# Fitting a helical minibinder to a Helicobacter pylori HIT-like protein

The starting design is a 74-residue minibinder that lays three helices against jhp_0977, an uncharacterized HIT-like protein from Helicobacter pylori. Every structure and binding effect described here comes from a prediction model, and none from a laboratory experiment.

Target sequence: MNVFEKIIQGEIPCSKILENERFLSFYDINPKAKVHALVIPKQSIQDFNGITPELMAQMTSFIFEVVEKLGIKEKGYKLLTNVGKNAGQEVMHLHFHILSGDKH

Starting binder: SFPIAQILNKTSAELRELSRQYRRDIAKLARLLEQGAGEDEEYVKAAFRQVTEVFKAYEEALRRRRENGEDDDQ

Here is the predicted structure of the unmutated complex.
């Protein structure tokens, strides 16, 4: 059980942004931007290769809610997910990064 | 540094509730570090620093609101 799965189970606390039955969003502990949030499915999926169109559609709706809550829709943000160690994936649980603003 | 927008958009009651939750989270993270977090050790250390920083920001915001008479939920 990786660290994101422990966060989902409540074993490790996080700075939560939003949560529903299927998804969780929280701040990255090593932020690379003024706003750096993660969005994860509660379902254990290793990376983007394991996603289905149905899950992506629901995740997209959740991401929009997170973006609204963070107040970054008009300001703009980067949305990305790393697939595999060579791309920089360190936790093998699918997660999207939402980044906005310069880190100062 | 914790995003300021998350503080500005919250009432004092919301900040007090979040502050209480973060105090409990700090205690839990400290216990995890004392027990040894194994492969999660570096993550738990970083989480402890972040949650502590957020807690301090909430407490400082609450203190300033009381001092300035800006308690917006009373």

On the binder's first helix, F2 and Q6 meet Y27 in a target strand. The second helix follows the target loop from G10 to S15, using Y22, D25, K28, L29 and L32. On the third, D40 forms a salt bridge with target K6, Y43 rests on a hydrophobic patch of target V3, I7, I12 and I29, and Q50 hydrogen-bonds to target S15 and the backbone of target D28.

## Around target S15 and Y27

With Y22Q+D25G+Q50R, the modelled complex appears less stable than the starting one. Q22 gains a hydrogen bond to target S15, but glycine at position 25 only grazes target P13, and R50 lies against target I29 without the glutamine's hydrogen bonds. Either loss could contribute.

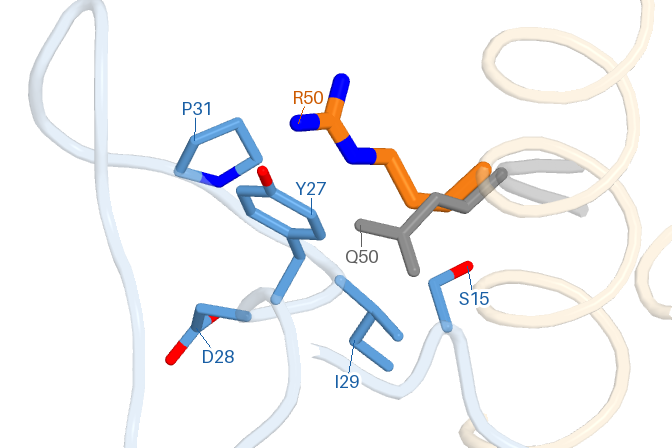
Q50R, with the old side chain in gray, the new one in orange and target S15, Y27, D28, I29 and P31 in blue. Only one of the repeated predictions is pictured each time, with dashes for its possible hydrogen bonds; the text goes by what most predictions agree on, which may be fewer bonds.

If the binder takes on F2Y, its predicted engagement with the target is roughly preserved. Phenylalanine touches target Y27, while tyrosine also reaches target K34, V35 and L70 and hydrogen-bonds to the L70 backbone. The binder's contacts with target S15 disappear, perhaps offsetting that gain, and the starting design stays.

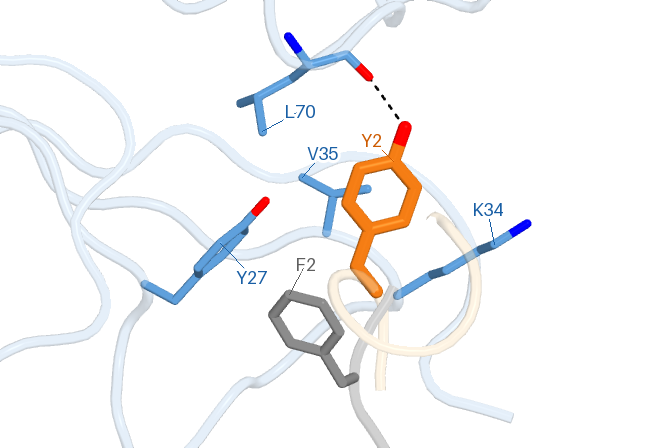
F2Y beside target Y27, K34, V35 and L70.

The computed affinity of the Q50N variant probably comes out behind that of the start. Asparagine keeps the amide on a side chain one carbon shorter. It bonds to the backbone of target I29 instead of to target S15 and D28, which may be a poorer trade here.

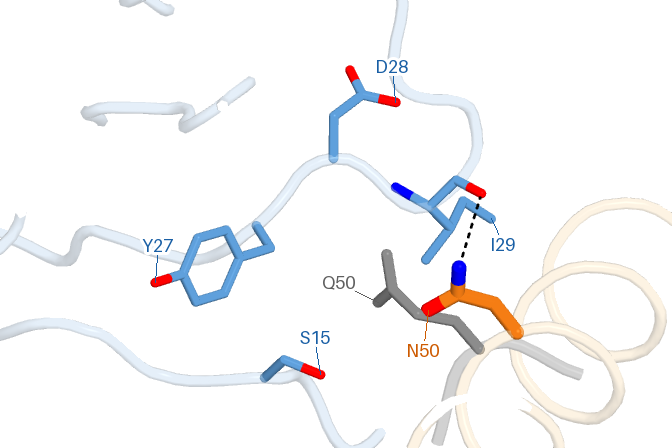
Q50N with target S15, Y27, D28 and I29.

## Target K6 and the hydrophobic patch

Judged against the start, the D40L variant's predicted hold is far looser. Aspartate sits against target K6 and I12 and pairs with the lysine's positive charge. Leucine is similar in shape but uncharged, so the missing salt bridge is a likely cause, although the model cannot place this binder reliably.

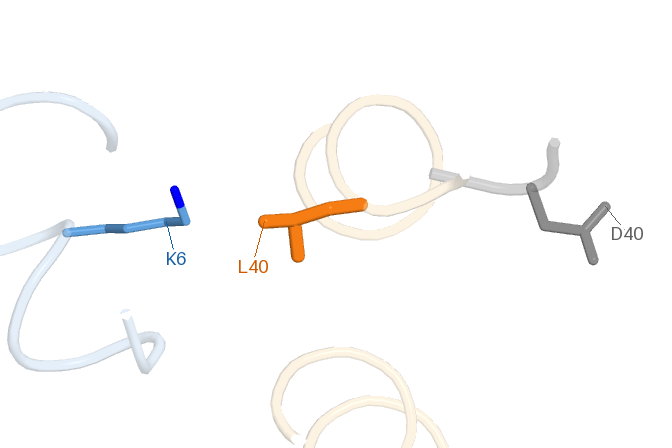
D40L near target K6, with the earlier binder superimposed on the new pose.

Swapping in Q6T+Y43M+Q50H is expected to leave a much weaker binder. The original residues supply hydrogen bonds to target Y27, S15 and D28, along with the aromatic ring on the hydrophobic patch. No dependable arrangement emerges, and the three effects cannot be separated.

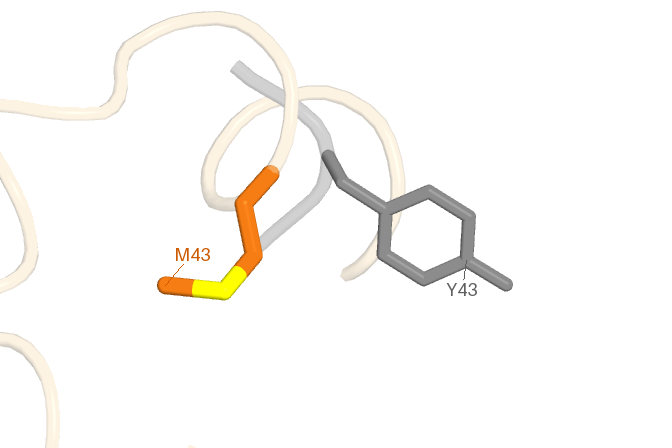
Y43M, with the earlier binder overlaid on the new pose.

Carrying Q35E+F48R+Q50R, the complex appears far less stable in the model than the start, and the binder's position becomes uncertain. Of the replaced residues, only Q50 steadily touches the target. Losing its hydrogen bonds may matter, and a charge in place of hydrophobic F48 might disturb the binder's own fold.

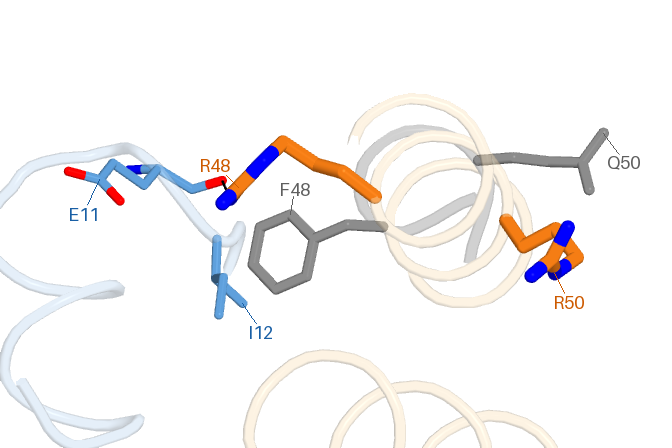
Q50R and F48R with target E11 and I12, the earlier binder overlaid on the new pose.

With Q6Y+K28T+Y43M, engagement is predicted to be severely impaired. These changes reach all three helices: Q6 at target Y27, K28 along target G10, E11 and P13, and Y43 on the patch. Threonine lacks lysine's reach and methionine lacks tyrosine's flat face, but there is no trustworthy structure to show what replaces those contacts.

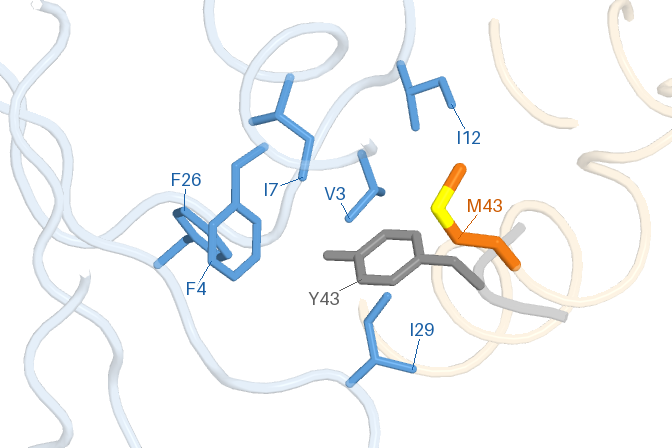
Y43M among target V3, F4, I7, I12, F26 and I29.

## The target's strands and neighbouring loops

Set against the start, the predicted affinity of F2Y+P3Q+Q50N comes out slightly ahead, making it the best design so far. Y2 adds target K34, V35 and the hydrogen bond to the L70 backbone. Where P3 only brushes target K34, Q3 leans on target Y27, and N50 again bonds to the backbone of target I29. Neither F2Y nor Q50N helps alone, so the gain may come from P3Q or from the combination.

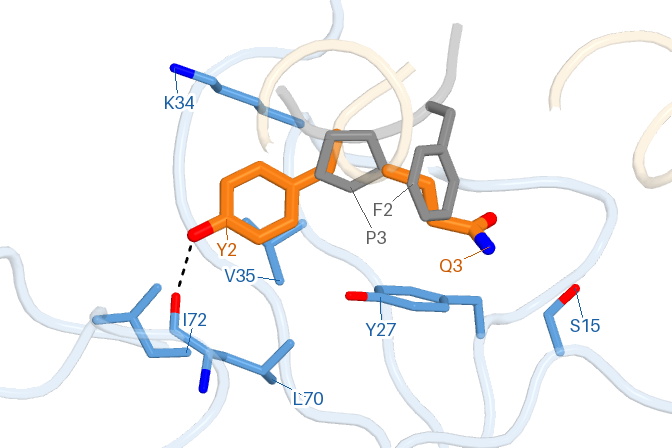
F2Y and P3Q with target S15, Y27, K34, V35, L70 and I72.

Compared with this new design, the Y22E+D25I+Y43T variant has a far looser modelled hold. Beforehand, Y22 hardly meets target S15, D25 rests on target P13 and Y43 spans the patch. Threonine is plausibly too small to cover that surface, though the variant's placement is too uncertain to confirm it.

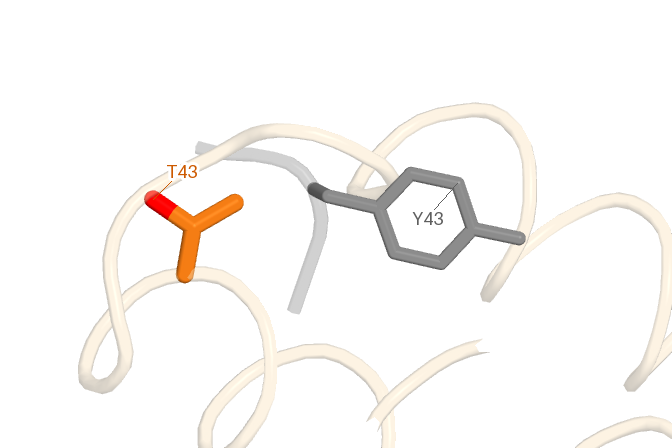
Y43T, with the earlier binder superimposed on the new pose.

Introducing Q3P+Q35E+N50R gives a weaker predicted binder than the best design so far. Proline still touches target Y27, and position 35 makes no lasting contact either way. R50 gives up the hydrogen bond to target I29, and binder A46 loses contact with that residue too, suggesting that a long, charged side chain fits this corner poorly.

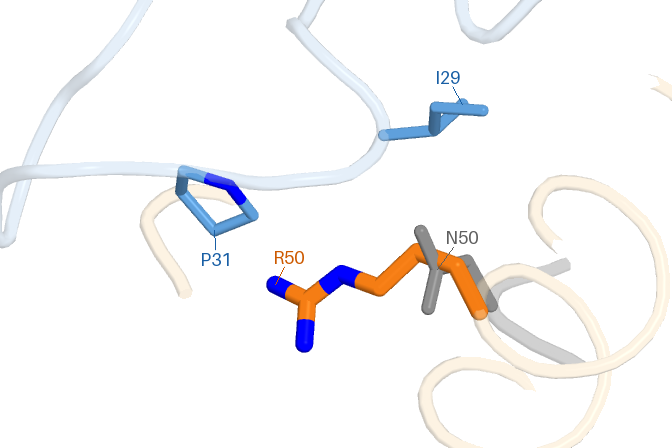
N50R beside target I29 and P31.

With L32I+D40G+A47I, the computed complex appears far less stable than the best design so far and has no well-defined geometry. Glycine removes the salt bridge to target K6, echoing D40L. The isoleucines could also contribute, by reshaping the contact with target I12 at position 32 and adding bulk near target I29 at position 47.

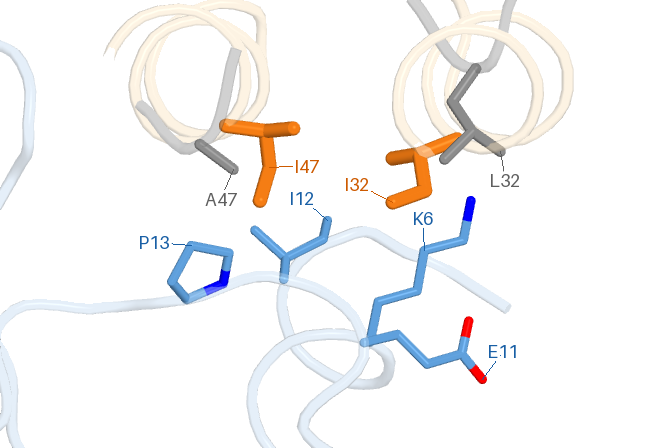
L32I and A47I with target K6, E11, I12 and P13, the earlier binder overlaid on the new pose.

If the binder takes on E34R+V44I+V51F, its predicted engagement is enhanced, and all three changes carry forward. The two valines scarcely reach target I12 and S15. Now I44 settles against target I12 and F51 spreads across target P13, C14 and S15, although N50 loses its hydrogen bond. R34 makes no steady contact, so better filling by the larger hydrophobic side chains is the likeliest explanation, with neither tested alone.

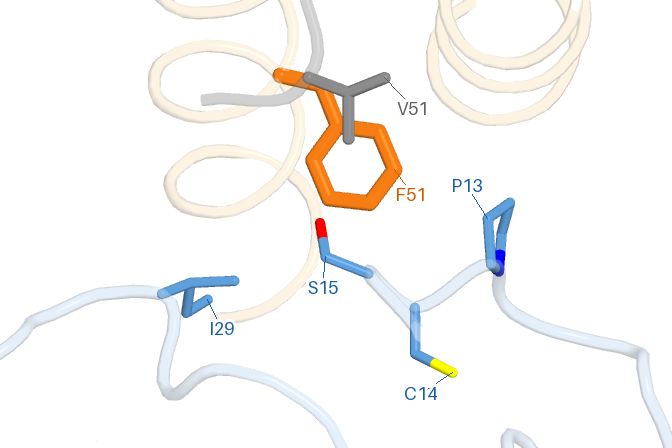
V51F with target P13, C14, S15 and I29.

The modelled affinity of Y2M+K28H+Y43T comes out far behind that of the updated design. M2 keeps nonpolar contacts but loses the hydrogen bond to target L70, and H28 bonds to the backbone of target E11 instead of G10. T43 only skims target V3 and I29, while binder D40 no longer nestles against target K6 and I12. Uncovering the patch probably accounts for part of the drop.

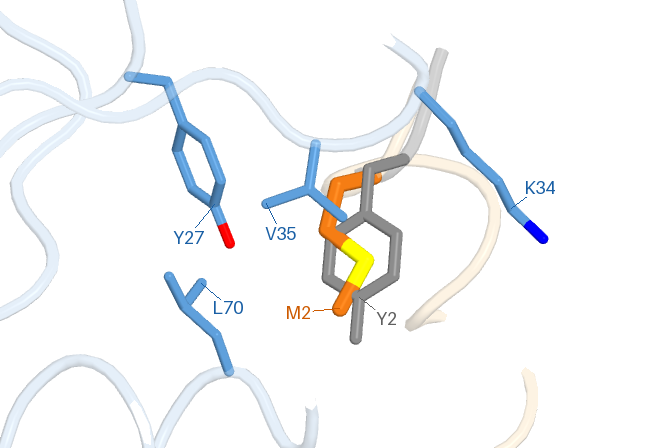
Y2M beside target Y27, K34, V35 and L70.

Judged against the best design so far, the Y2F variant's predicted hold is neither firmer nor looser, so Y2 stays. Phenylalanine lies against target Y27, K34, V35 and L70 without the hydrogen bond. As with the earlier F2Y, the hydroxyl seems to add little.

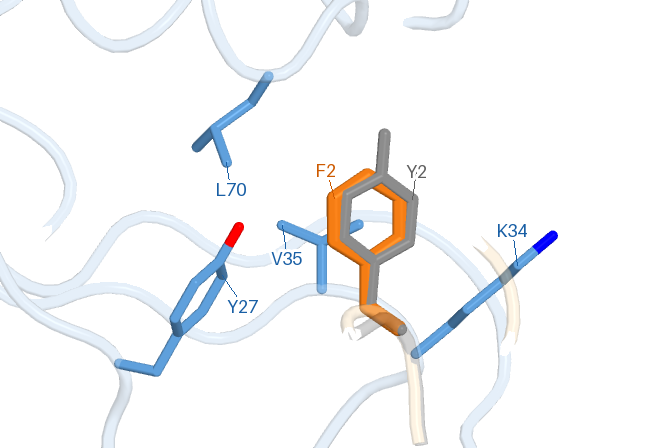
Y2F beside target Y27, K34, V35 and L70.

## The rim and centre of the interface

Swapping in V54I is expected to make a slightly stronger binder, and it becomes the best design so far. Neither side chain steadily touches the target, and binder F51 loses its contact with target S15, so the contacts do not explain the gain.

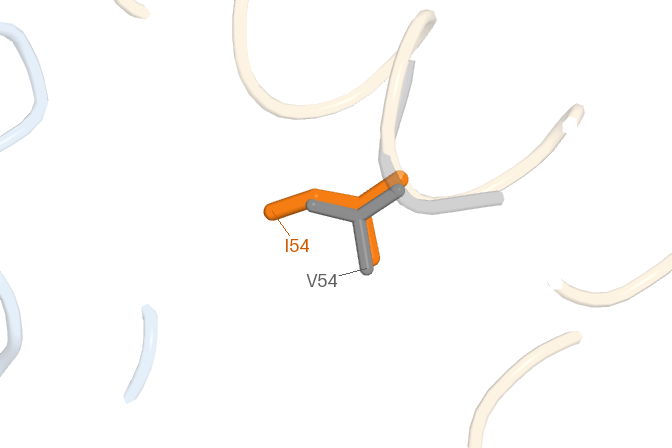
Close-up of the binder's V54I change.

Carrying Q3M+D25L+K28R, the modelled complex appears far less stable than the V54I design. R28 keeps lysine's contacts with target G10 and P13, but M3 leaves target Y27 and L25 only brushes target P13 and C14. Binder Y2 also loses target Y27, and L32 and I44 lose target I12. The binder seems to shift as a whole, and new contacts, including a salt bridge from E39 to target K6, do not compensate.

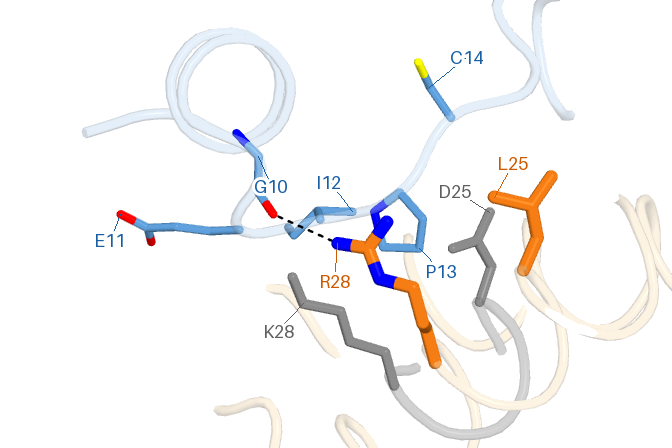
K28R and D25L along target G10, E11, I12, P13 and C14.

With Q3P alone, predicted engagement is about preserved, and Q3 is kept. Proline rests on target Y27 as glutamine does, and binder F51 regains target S15. Glutamine therefore seems dispensable in this design, a reason not to credit it alone for the earlier gain.

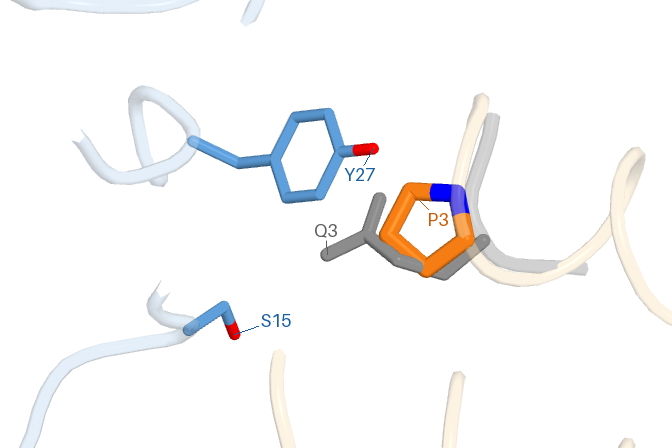
Q3P with target S15 and Y27.

The computed affinity of Y43K+N50Y+F51I comes out far behind that of the best design so far, with no reliable placement on the target. The changes put a charge at the hydrophobic patch, add bulk beside target I29 and remove the ring lying on target P13 and C14. Any of these could be costly.

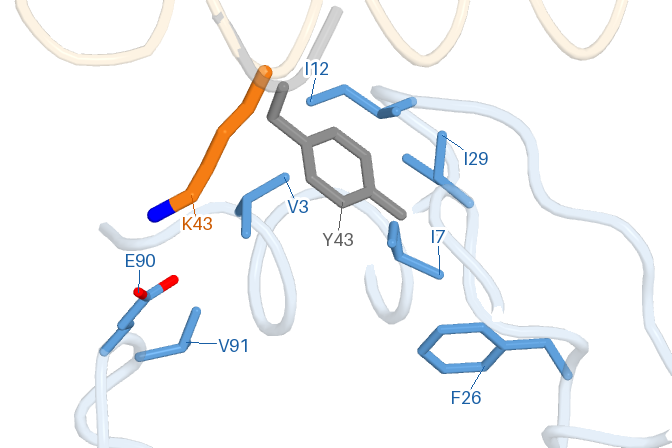
Y43K with target V3, I7, I12, F26, I29, E90 and V91.

## The whole interface

The best design overall carries F2Y+P3Q+E34R+V44I+Q50N+V51F+V54I and is predicted to bind far better than the start, with a confidently modelled interface.

Final binder: SYQIAQILNKTSAELRELSRQYRRDIAKLARLLRQGAGEDEEYIKAAFRNFTEIFKAYEEALRRRRENGEDDDQ

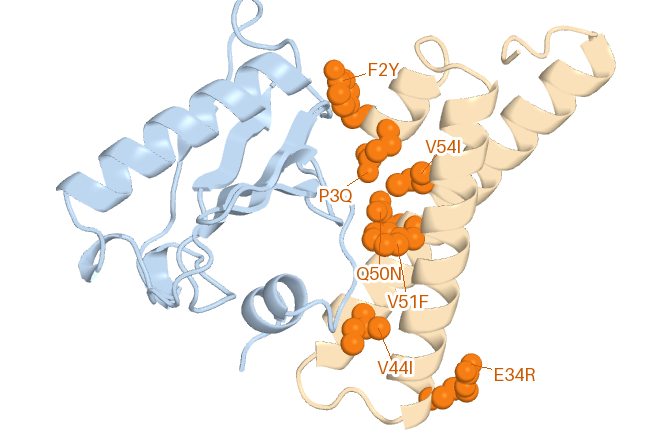
The final complex, with the target in pale blue, the binder in pale orange and side chains that differ from the start as orange spheres.

The predictions favor a binder that covers the patch of target V3, I7, I12 and I29 with an aromatic side chain at position 43, and offers target K6 an acidic partner at position 40. The evidence for D40 is the more direct, since replacing it alone is very costly. Every variant with methionine, threonine or lysine in place of Y43 also fares far worse, though always alongside other changes.

Along the target's loop, the predictions favor ample hydrophobic side chains: L32 and I44 on target I12, L29 on target P13, and F51 across target P13 and C14. They also favor keeping binder D25 and K28 against this loop, though these are only ever changed in combinations. Near target Y27, either phenylalanine or tyrosine serves at binder position 2, and either proline or glutamine at position 3. Isoleucine at position 54 adds a small, unexplained benefit.

Binder position 50, beside target I29, does best with glutamine or asparagine, as every combination containing arginine, histidine or tyrosine there falls behind. Above all, the predictions argue against removing the charge that faces target K6, or putting a small or charged residue over the hydrophobic patch.